Recognition of a bacterial C2 domain-containing protein by a minibinder

The target, a bacterial C2 domain-containing protein or one domain of it: MGESNGTKIRVILKMIQIHDNLEPAGDDEGEFRFQITVSSRNRGGLREETRLPRKKKFYRISDNPAWNRLVLNEVLFEGEVDDHLEVEILGEELDLLTPNDELTPYRRTFEGDPNTWLGIHKPGDEGDEDPERMNDWWVYLEIEKV

The starting design, a minibinder of 75 residues: NEPPMTDEELRVLFAAVERLIAEGKLPPGAYRADFRDDGDVIRARIRNDDVAEVVSLSRADLEEVLRENEERRAQ

Structure prediction before any mutation:
């Protein structure tokens, strides 16, 4: 028999929604870049880093509610996991004259049976006091079985 | 802040983007989107720097879009 002890999954960043573009005044668009780490404490440790955007310097994203959703479909990780997965997304708004401003760090941990992690993960899944319901931005992930 | 989008609303938005890409109306990439659910009609305005597209769906059309996407993913 083969040694297939883990569950093979794909983790996808589906959408980012900006509520505060971190600009001082008069400009409802910000310039953002992201550093993502997907990690697990499986055998040998697992760590995958992704920087977005891949082919340009930044995404331009509005905090106007009419246009503040950035739909991406970026695969962050594809591989076998056992019982733990952590996704960390760090975002910063770029500024030419001052240090870059940072979004609240997004961190999400999945534990137990990976089959229970499948589907879309969004702010508010744990009610109105969900810590992933951040004031400045929201992250939408999808986990699928490969 | 508005409430987060529901699972149904998210699947409609993602299906609309996938359909526009498959039809050649959007290149692959990241898109800014406006999504409104008026009960009977769902509208998505989707754009990047070069392209702007609008999708408007009745609730009946929504069922068809979701079914088509599920069939495509199953192939």
């Amino acid at each position: 028999m083969g040694e297939s002890n883990g569950t093979k999954i794909r983790v996808i960043l589906k959408m980012i929604q900006i509520h505060d573009n971190l600009e001082p005044a008069g400009d409802d668009e910000g310039e953002f870049r992201f550093q993502i780490t997907v990690s697990s404490r499986n055998r040998g440790g697992l760590r995958e880093e992704t920087r977005l955007p891949r082919k340009k310097k930044f995404y331009r994203i509005s905090d106007n509610p009419a246009w503040n959703r950035l739909v991406l479909n970026e695969v962050l990780f594809e591989g076998e996991v056992d019982d733990h997965l952590e996704v960390e997304i760090l975002g910063e708004e770029l500024d030419l004259l001052t240090p870059n401003d940072e979004l609240t760090p997004y961190r999400r941990t999945f534990e137990g049976d990976p089959n229970t992690w499948l589907g879309i993960h969004k702010p508010g899944d744990e009610g109105d006091e969900d810590p992933e319901r951040m004031n400045d931005w929201w992250v939408y992930l999808e986990i699928e079985k490969v | 802040n508005e409430p987060p989008m529901t699972d149904e609303e998210l699947r409609v938005l993602f299906a609309a983007v996938e359909r526009l890409i498959a039809e050649g109306k959007l290149p692959p990439g990241a898109y800014r989107a406006d999504f409104r659910d008026d009960g009977d009609v769902i509208r998505a305005r989707i754009r990047n720097d070069d392209v702007a597209e609008v999708v408007s769906l009745s609730r009946a059309d929504l069922e068809e879009v979701l079914r088509e996407n599920e069939e495509r993913r199953a192939q």

The site is a stretch of target strands and their flanking loops. The binder's first strand pairs with one of them, backbone to backbone, its Tyr31 bonding to target Val71 and its Ala33 to target Arg69. Between them, binder Arg32 forms a salt bridge with target Glu29. The binder's first helix lays Leu10, Leu13 and Phe14 across a patch that includes target Met15, Val71, Ile120 and Tyr140, while its N-terminal loop reaches target Trp138.

All structures and outcomes here are computed views of the interface, not laboratory measurements. Each candidate is made from the best design so far, the incumbent, and compared with it.

The first candidate carries Tyr31Ala and Ala52Glu, and modelling suggests better binding. Binder position 31 keeps its backbone bond to target Val71, which evidently needs no aromatic ring. Glu52, on the binder's third strand, grazes target Trp67. Binder Arg32 also settles against that tryptophan and binder Arg73 gains a salt bridge to target Glu144, although binder Arg36 nears the like charge of target Arg69. Neither substitution can be credited alone, and both are carried forward.

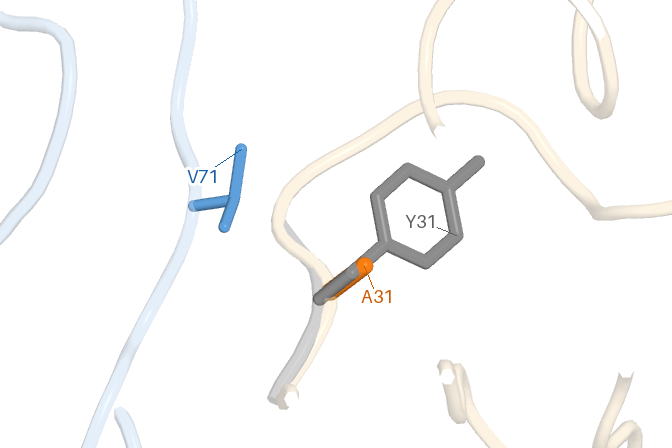
Tyr31Ala beside target Val71, with the old side chain gray, the new one orange and the target blue. Each close-up shows one of several predicted models, with close polar atoms joined by dashes; a bond that most other predictions lack is treated as absent in the text.

Against the new incumbent, Ala31Ser with Arg32Lys is predicted to make a better binder. Serine preserves the strand pairing. Lysine gives up arginine's contact with target Trp67, but keeps the salt bridge to target Glu29 and adds a hydrogen bond to the backbone of target Arg60. Its compact charged tip may serve both partners well. Binder Arg36 also ceases to crowd target Arg69. This candidate becomes the incumbent.

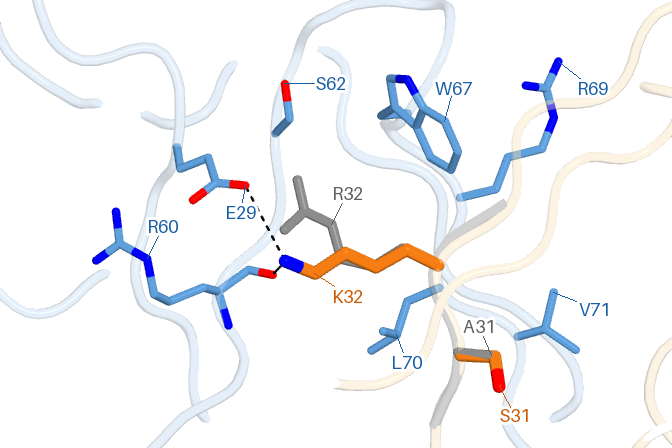
Arg32Lys and Ala31Ser, with target Glu29, Arg60, Trp67 and Val71.

Arg11Leu with Asp34Gly is computed to be affinity-reducing. On the first helix, leucine still meets target Ile120 but cannot form the salt bridge that the incumbent's Arg11 makes with target Glu142. On the first strand, glycine loses most of aspartate's contact with target Ala66 and Trp67, and may also make the backbone more flexible. Neither is kept.

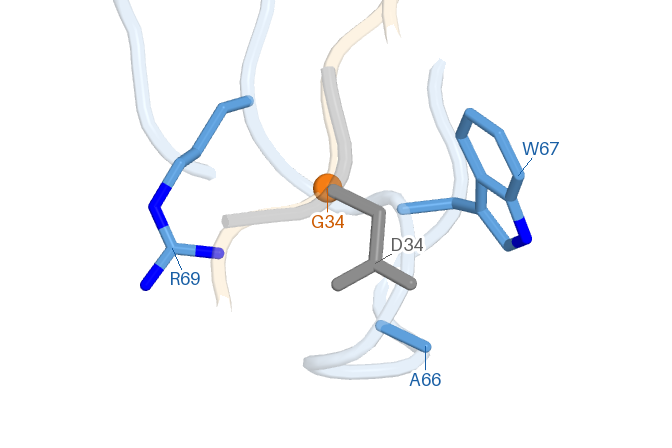
Asp34Gly, with target Ala66, Trp67 and Arg69.

Applied to the incumbent, Ala30Ile with Lys32Thr strongly disfavors binding in the prediction. Ala30, in the loop before the binder's first strand, nestles against target Tyr59 and Leu70. Isoleucine finds no lasting contact, perhaps because it is too bulky for that spot. Threonine loses both of lysine's polar links and lies against target Leu72 instead. The incumbent stands.

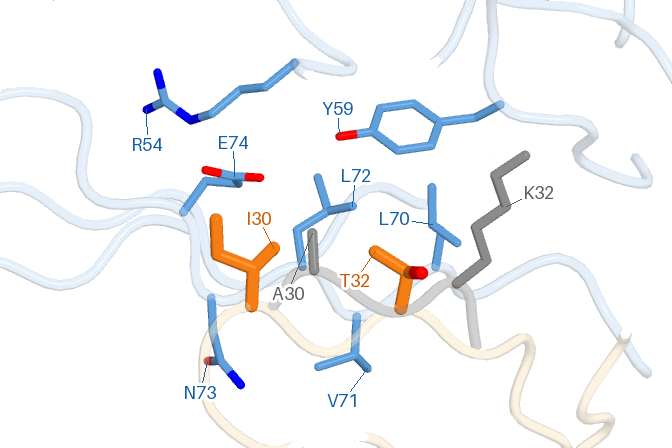
Lys32Thr and Ala30Ile, with the old binder overlaid on the new pose near target Tyr59, Leu70 and Leu72.

With Lys32Tyr and Arg47Phe present, the binder's hold is expected to loosen greatly. Tyrosine still bonds to the backbone of target Arg60 and touches target Leu70, but has no charge to offer target Glu29. On the binder's second strand, phenylalanine loses arginine's contact with target Trp67. The whole binder shifts, its Phe14 leaving target Met15, and the pair is set aside.

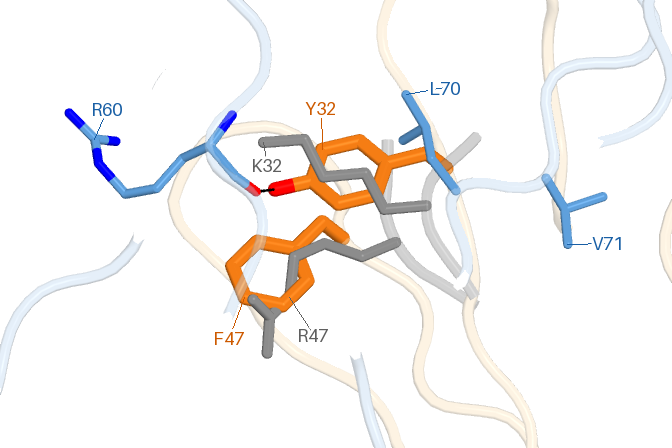
Lys32Tyr and Arg47Phe, with the old binder overlaid on the new pose near target Arg60, Leu70 and Val71.

Asp34Asn with Asn69Tyr is predicted to leave the design binding more tightly. Asparagine stays against target Ala66 and Trp67 and adds a hydrogen bond to the Ala66 backbone, plausibly because an amide can donate where a carboxylate cannot. On the binder's second helix, position 69 previously had no stable partner. Tyrosine there reaches target Ile120 and bonds to target Glu142, which loses its salt bridge to binder Arg11. Either substitution may supply the gain, and both enter the incumbent.

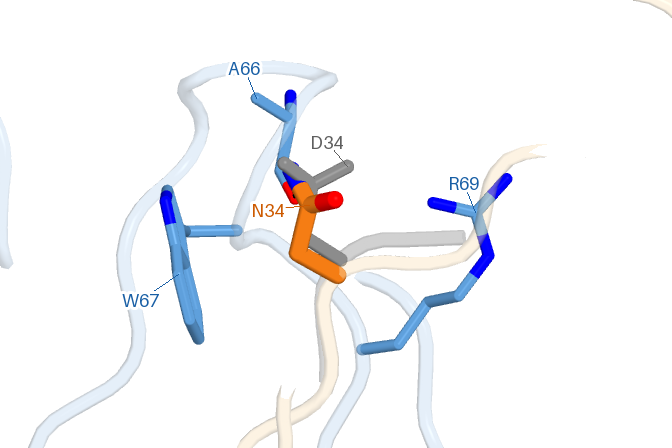
Asp34Asn, with target Ala66, Trp67 and Arg69.

Modelling Met5Leu with Lys32Arg suggests poorer binding. In the N-terminal loop, leucine rests on target Arg69 as methionine does. Arginine keeps the bridge to target Glu29 but misses the backbone of target Arg60, and binder Tyr69 loses its bond to target Glu142. The missing hydrogen bonds may explain the decline, and the candidate is dropped.

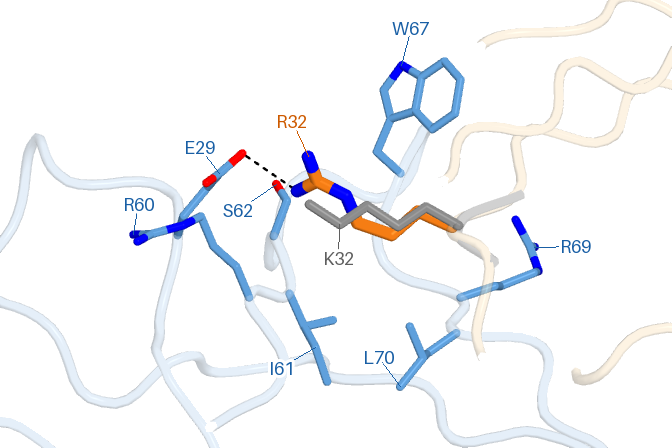
Lys32Arg, with target Glu29, Arg60, Ser62 and Trp67.

Against the incumbent, Ser31Ala with Asp37Asn is predicted to leave binding about the same. Alanine keeps the backbone bond to target Val71, and binder position 37, further along the strand, has no settled contact in either form. The serine hydroxyl therefore seems to contribute little. The incumbent is retained.

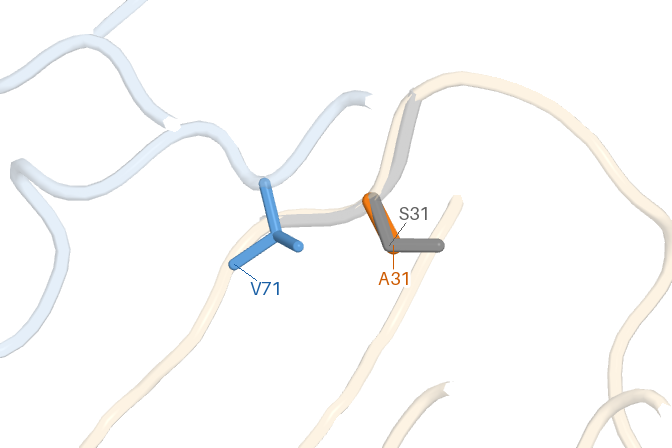
Ser31Ala beside target Val71.

Glu18Asp with Lys32Arg is computed to be roughly affinity-neutral. The shorter acid on the first helix loses the salt bridge to target Lys14. Arginine this time holds both target Glu29 and the backbone of target Arg60, and touches target Trp67, though it lies near Arg60's positive charge. Gains and losses may cancel, or each may be small. Neither substitution is adopted.

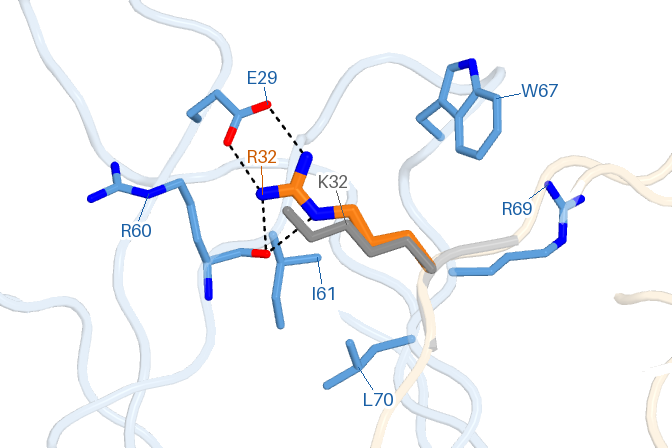
Lys32Arg, with target Glu29, Arg60 and Trp67.

Ala33Asp with Asn34Tyr strongly disfavors binding in the model. Aspartate loses alanine's backbone bond to target Arg69, while tyrosine bonds to the backbone of target Ser62 in place of Ala66. Binder Ser31 also loses its bond to target Val71, and binder Ala30 leaves its niche. The strand pairing comes undone, a likely cause of the decline, and the incumbent stays.

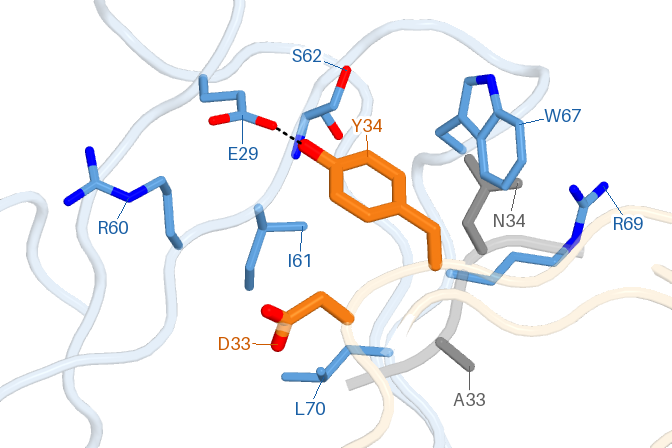
Asn34Tyr and Ala33Asp, with the old binder overlaid on the new pose near target Ser62, Trp67, Arg69 and Leu70.

With Ala33Asp and Arg47Glu, the binder's hold is expected to loosen greatly. Aspartate again fails to pair with target Arg69, glutamate loses touch with target Trp67, and binder Asn34 no longer bonds to target Ala66. The recurrence suggests that aspartate, generally a poor strand former, is ill suited to binder position 33, though it is not tested alone. Both substitutions are discarded.

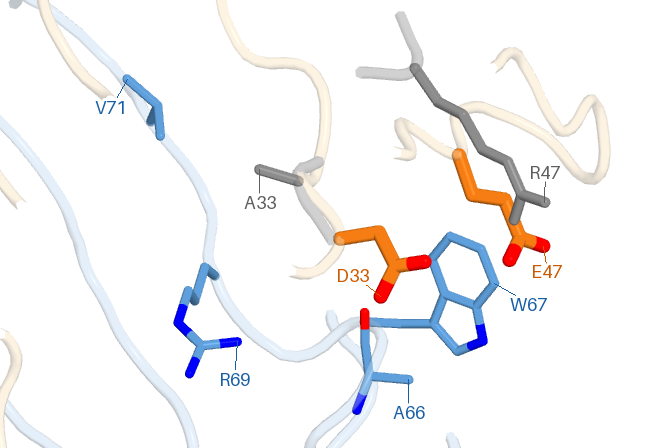
Ala33Asp and Arg47Glu, with target Ala66, Trp67, Arg69 and Val71.

Modelling Leu10Phe with Ser31Thr suggests much poorer binding. Threonine preserves the backbone bond to target Val71. Phenylalanine keeps leucine's contacts with target Ile120 and Tyr140 but trades target Lys122 for Lys14, while binder Phe14, a helical turn away, loses target Met15 and Ile120. The added ring may be crowding its neighbor off the hydrophobic patch. The incumbent is unchanged.

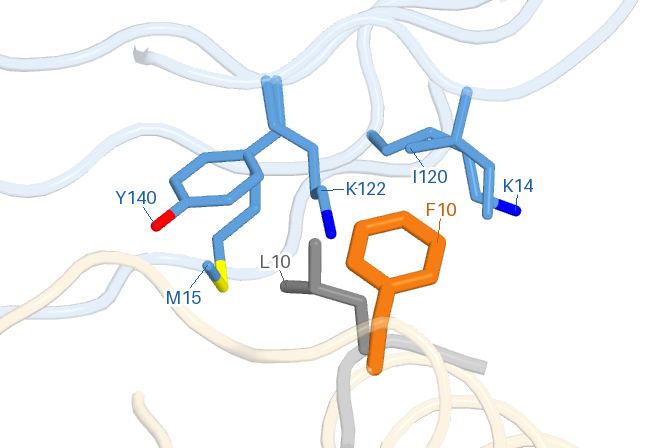
Leu10Phe, with target Lys14, Met15, Ile120, Lys122 and Tyr140.

Against the incumbent, Ser31Tyr with Tyr69Asn is predicted to make a poorer binder. Both restore starting residues. The backbone bond at binder position 31 survives, whereas asparagine on the second helix loses tyrosine's contacts with target Ile120 and Glu142. That loss is the more visible explanation, but a cost from bulk at position 31 cannot be excluded. Neither reversion is kept.

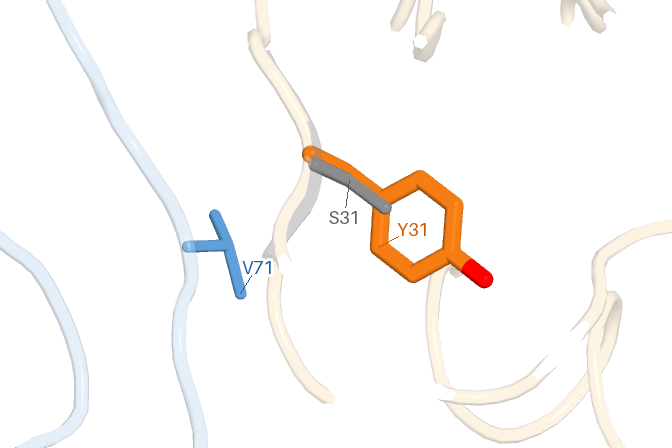
Ser31Tyr beside target Val71.

Pro4Asp with Phe14Leu is computed to be strongly affinity-reducing. In the N-terminal loop, aspartate exchanges proline's packing against target Pro123 and Trp138 for a salt bridge to target Arg133. On the helix, phenylalanine spans target Lys14, Met15, Val71 and Ile120, of which leucine reaches only Lys14. The new charge pair apparently cannot repay so much lost nonpolar contact, and the candidate is dropped.

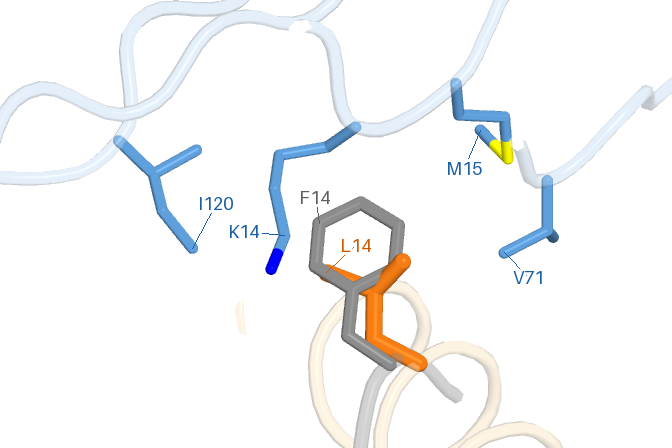
Phe14Leu, with target Lys14, Met15, Val71 and Ile120.

Applied to the incumbent, Leu13Phe with Lys32Leu strongly disfavors predicted binding. The larger helix residue moves from target Val71 to Met15 and Arg69. Leucine at binder position 32 forfeits the links to target Glu29 and Arg60, and its backbone pairs with target Arg69, while binder Gly29 and Ala30 now bond to target Val71. The strand appears to slip out of register, so lysine may help to position it. The incumbent stands.

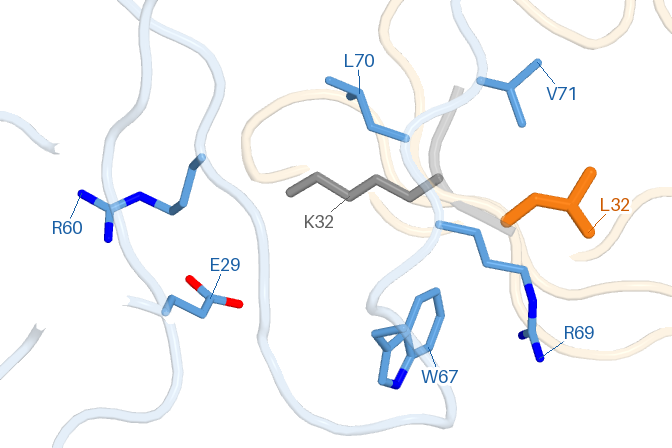
Lys32Leu, with target Glu29, Arg60, Arg69 and Val71.

With Pro3Ile and Val17Ala present, the binder's hold is expected to loosen. Binder position 3 only brushes the target with either side chain, although nearby binder Asn1 loses target His19 and Trp138. On the first helix, alanine scarcely reaches target Val71, against which valine sits snugly. Thinner packing in either place could account for the result, and the pair is set aside.

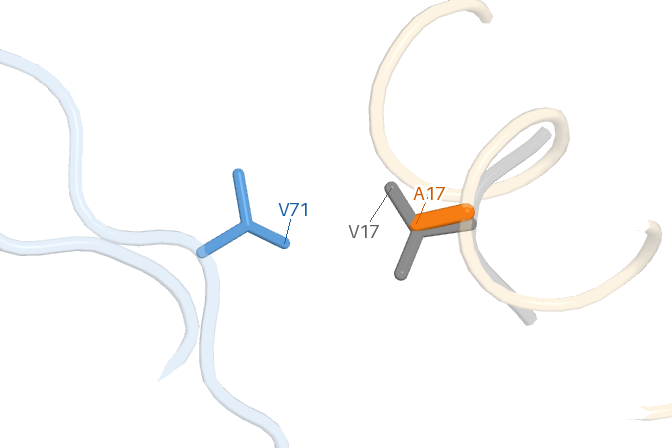
Val17Ala beside target Val71.

Ala30Ile with Ala33Met is predicted to leave the design binding far less tightly. Methionine keeps the backbone bond to target Arg69 and leans on target Val71, but binder Leu13 loses its own contact with that valine. Isoleucine again fails to take alanine's place against target Tyr59 and Leu70. Both positions seem to offer little spare room, and neither substitution is adopted.

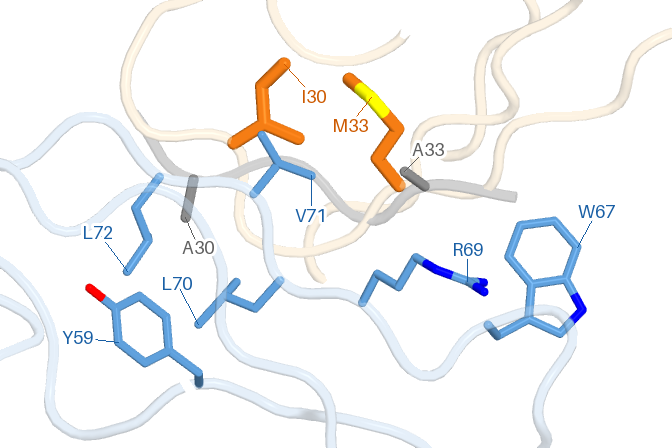
Ala30Ile and Ala33Met, with target Tyr59, Arg69, Leu70 and Val71.

The best design overall is the sixth candidate, which differs from the start by Tyr31Ser, Arg32Lys, Asp34Asn, Ala52Glu and Asn69Tyr. It is predicted to bind far better than the starting design, and its interface is modelled with confidence.

Its sequence: NEPPMTDEELRVLFAAVERLIAEGKLPPGASKANFRDDGDVIRARIRNDDVEEVVSLSRADLEEVLREYEERRAQ

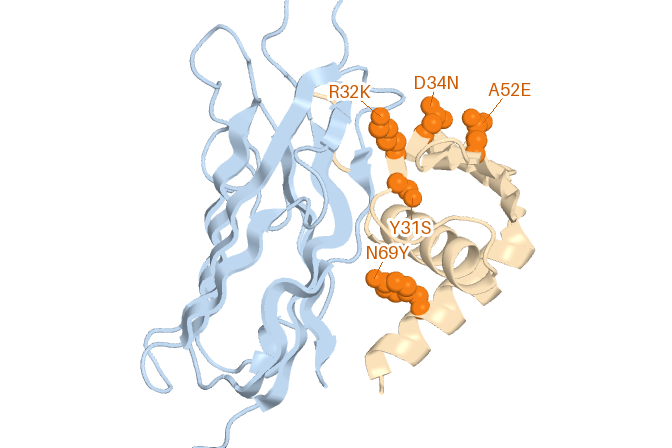
The final complex, with the target pale blue, the binder pale orange and the side chains that differ from the start as orange spheres.

The predictions favor a binder whose first strand pairs with target Val71 and Arg69 through positions 31 and 33. Because substitutions come in pairs, preferences at single positions remain inferences. Alanine suits binder positions 30 and 33, and serine or alanine serves at 31. Binder position 32 calls for a positive charge facing target Glu29, with lysine reaching the backbone of target Arg60 more consistently than arginine. Binder Asn34 supplies a hydrogen bond to target Ala66 and joins binder Arg47 against target Trp67.

Beside the strand, the predictions favor closely fitted nonpolar side chains: binder Leu10, Leu13, Phe14 and Val17 over the patch around target Val71 and Ile120, and binder Pro4 against target Trp138. Tyrosine at binder position 69 extends that packing and adds a bond to target Glu142. They disfavor candidates that put bulk at binder position 30 or 33, aspartate at 33 or an uncharged residue at 32, as well as those with aromatic rings at 10 or 13 or smaller side chains at 14 or 17.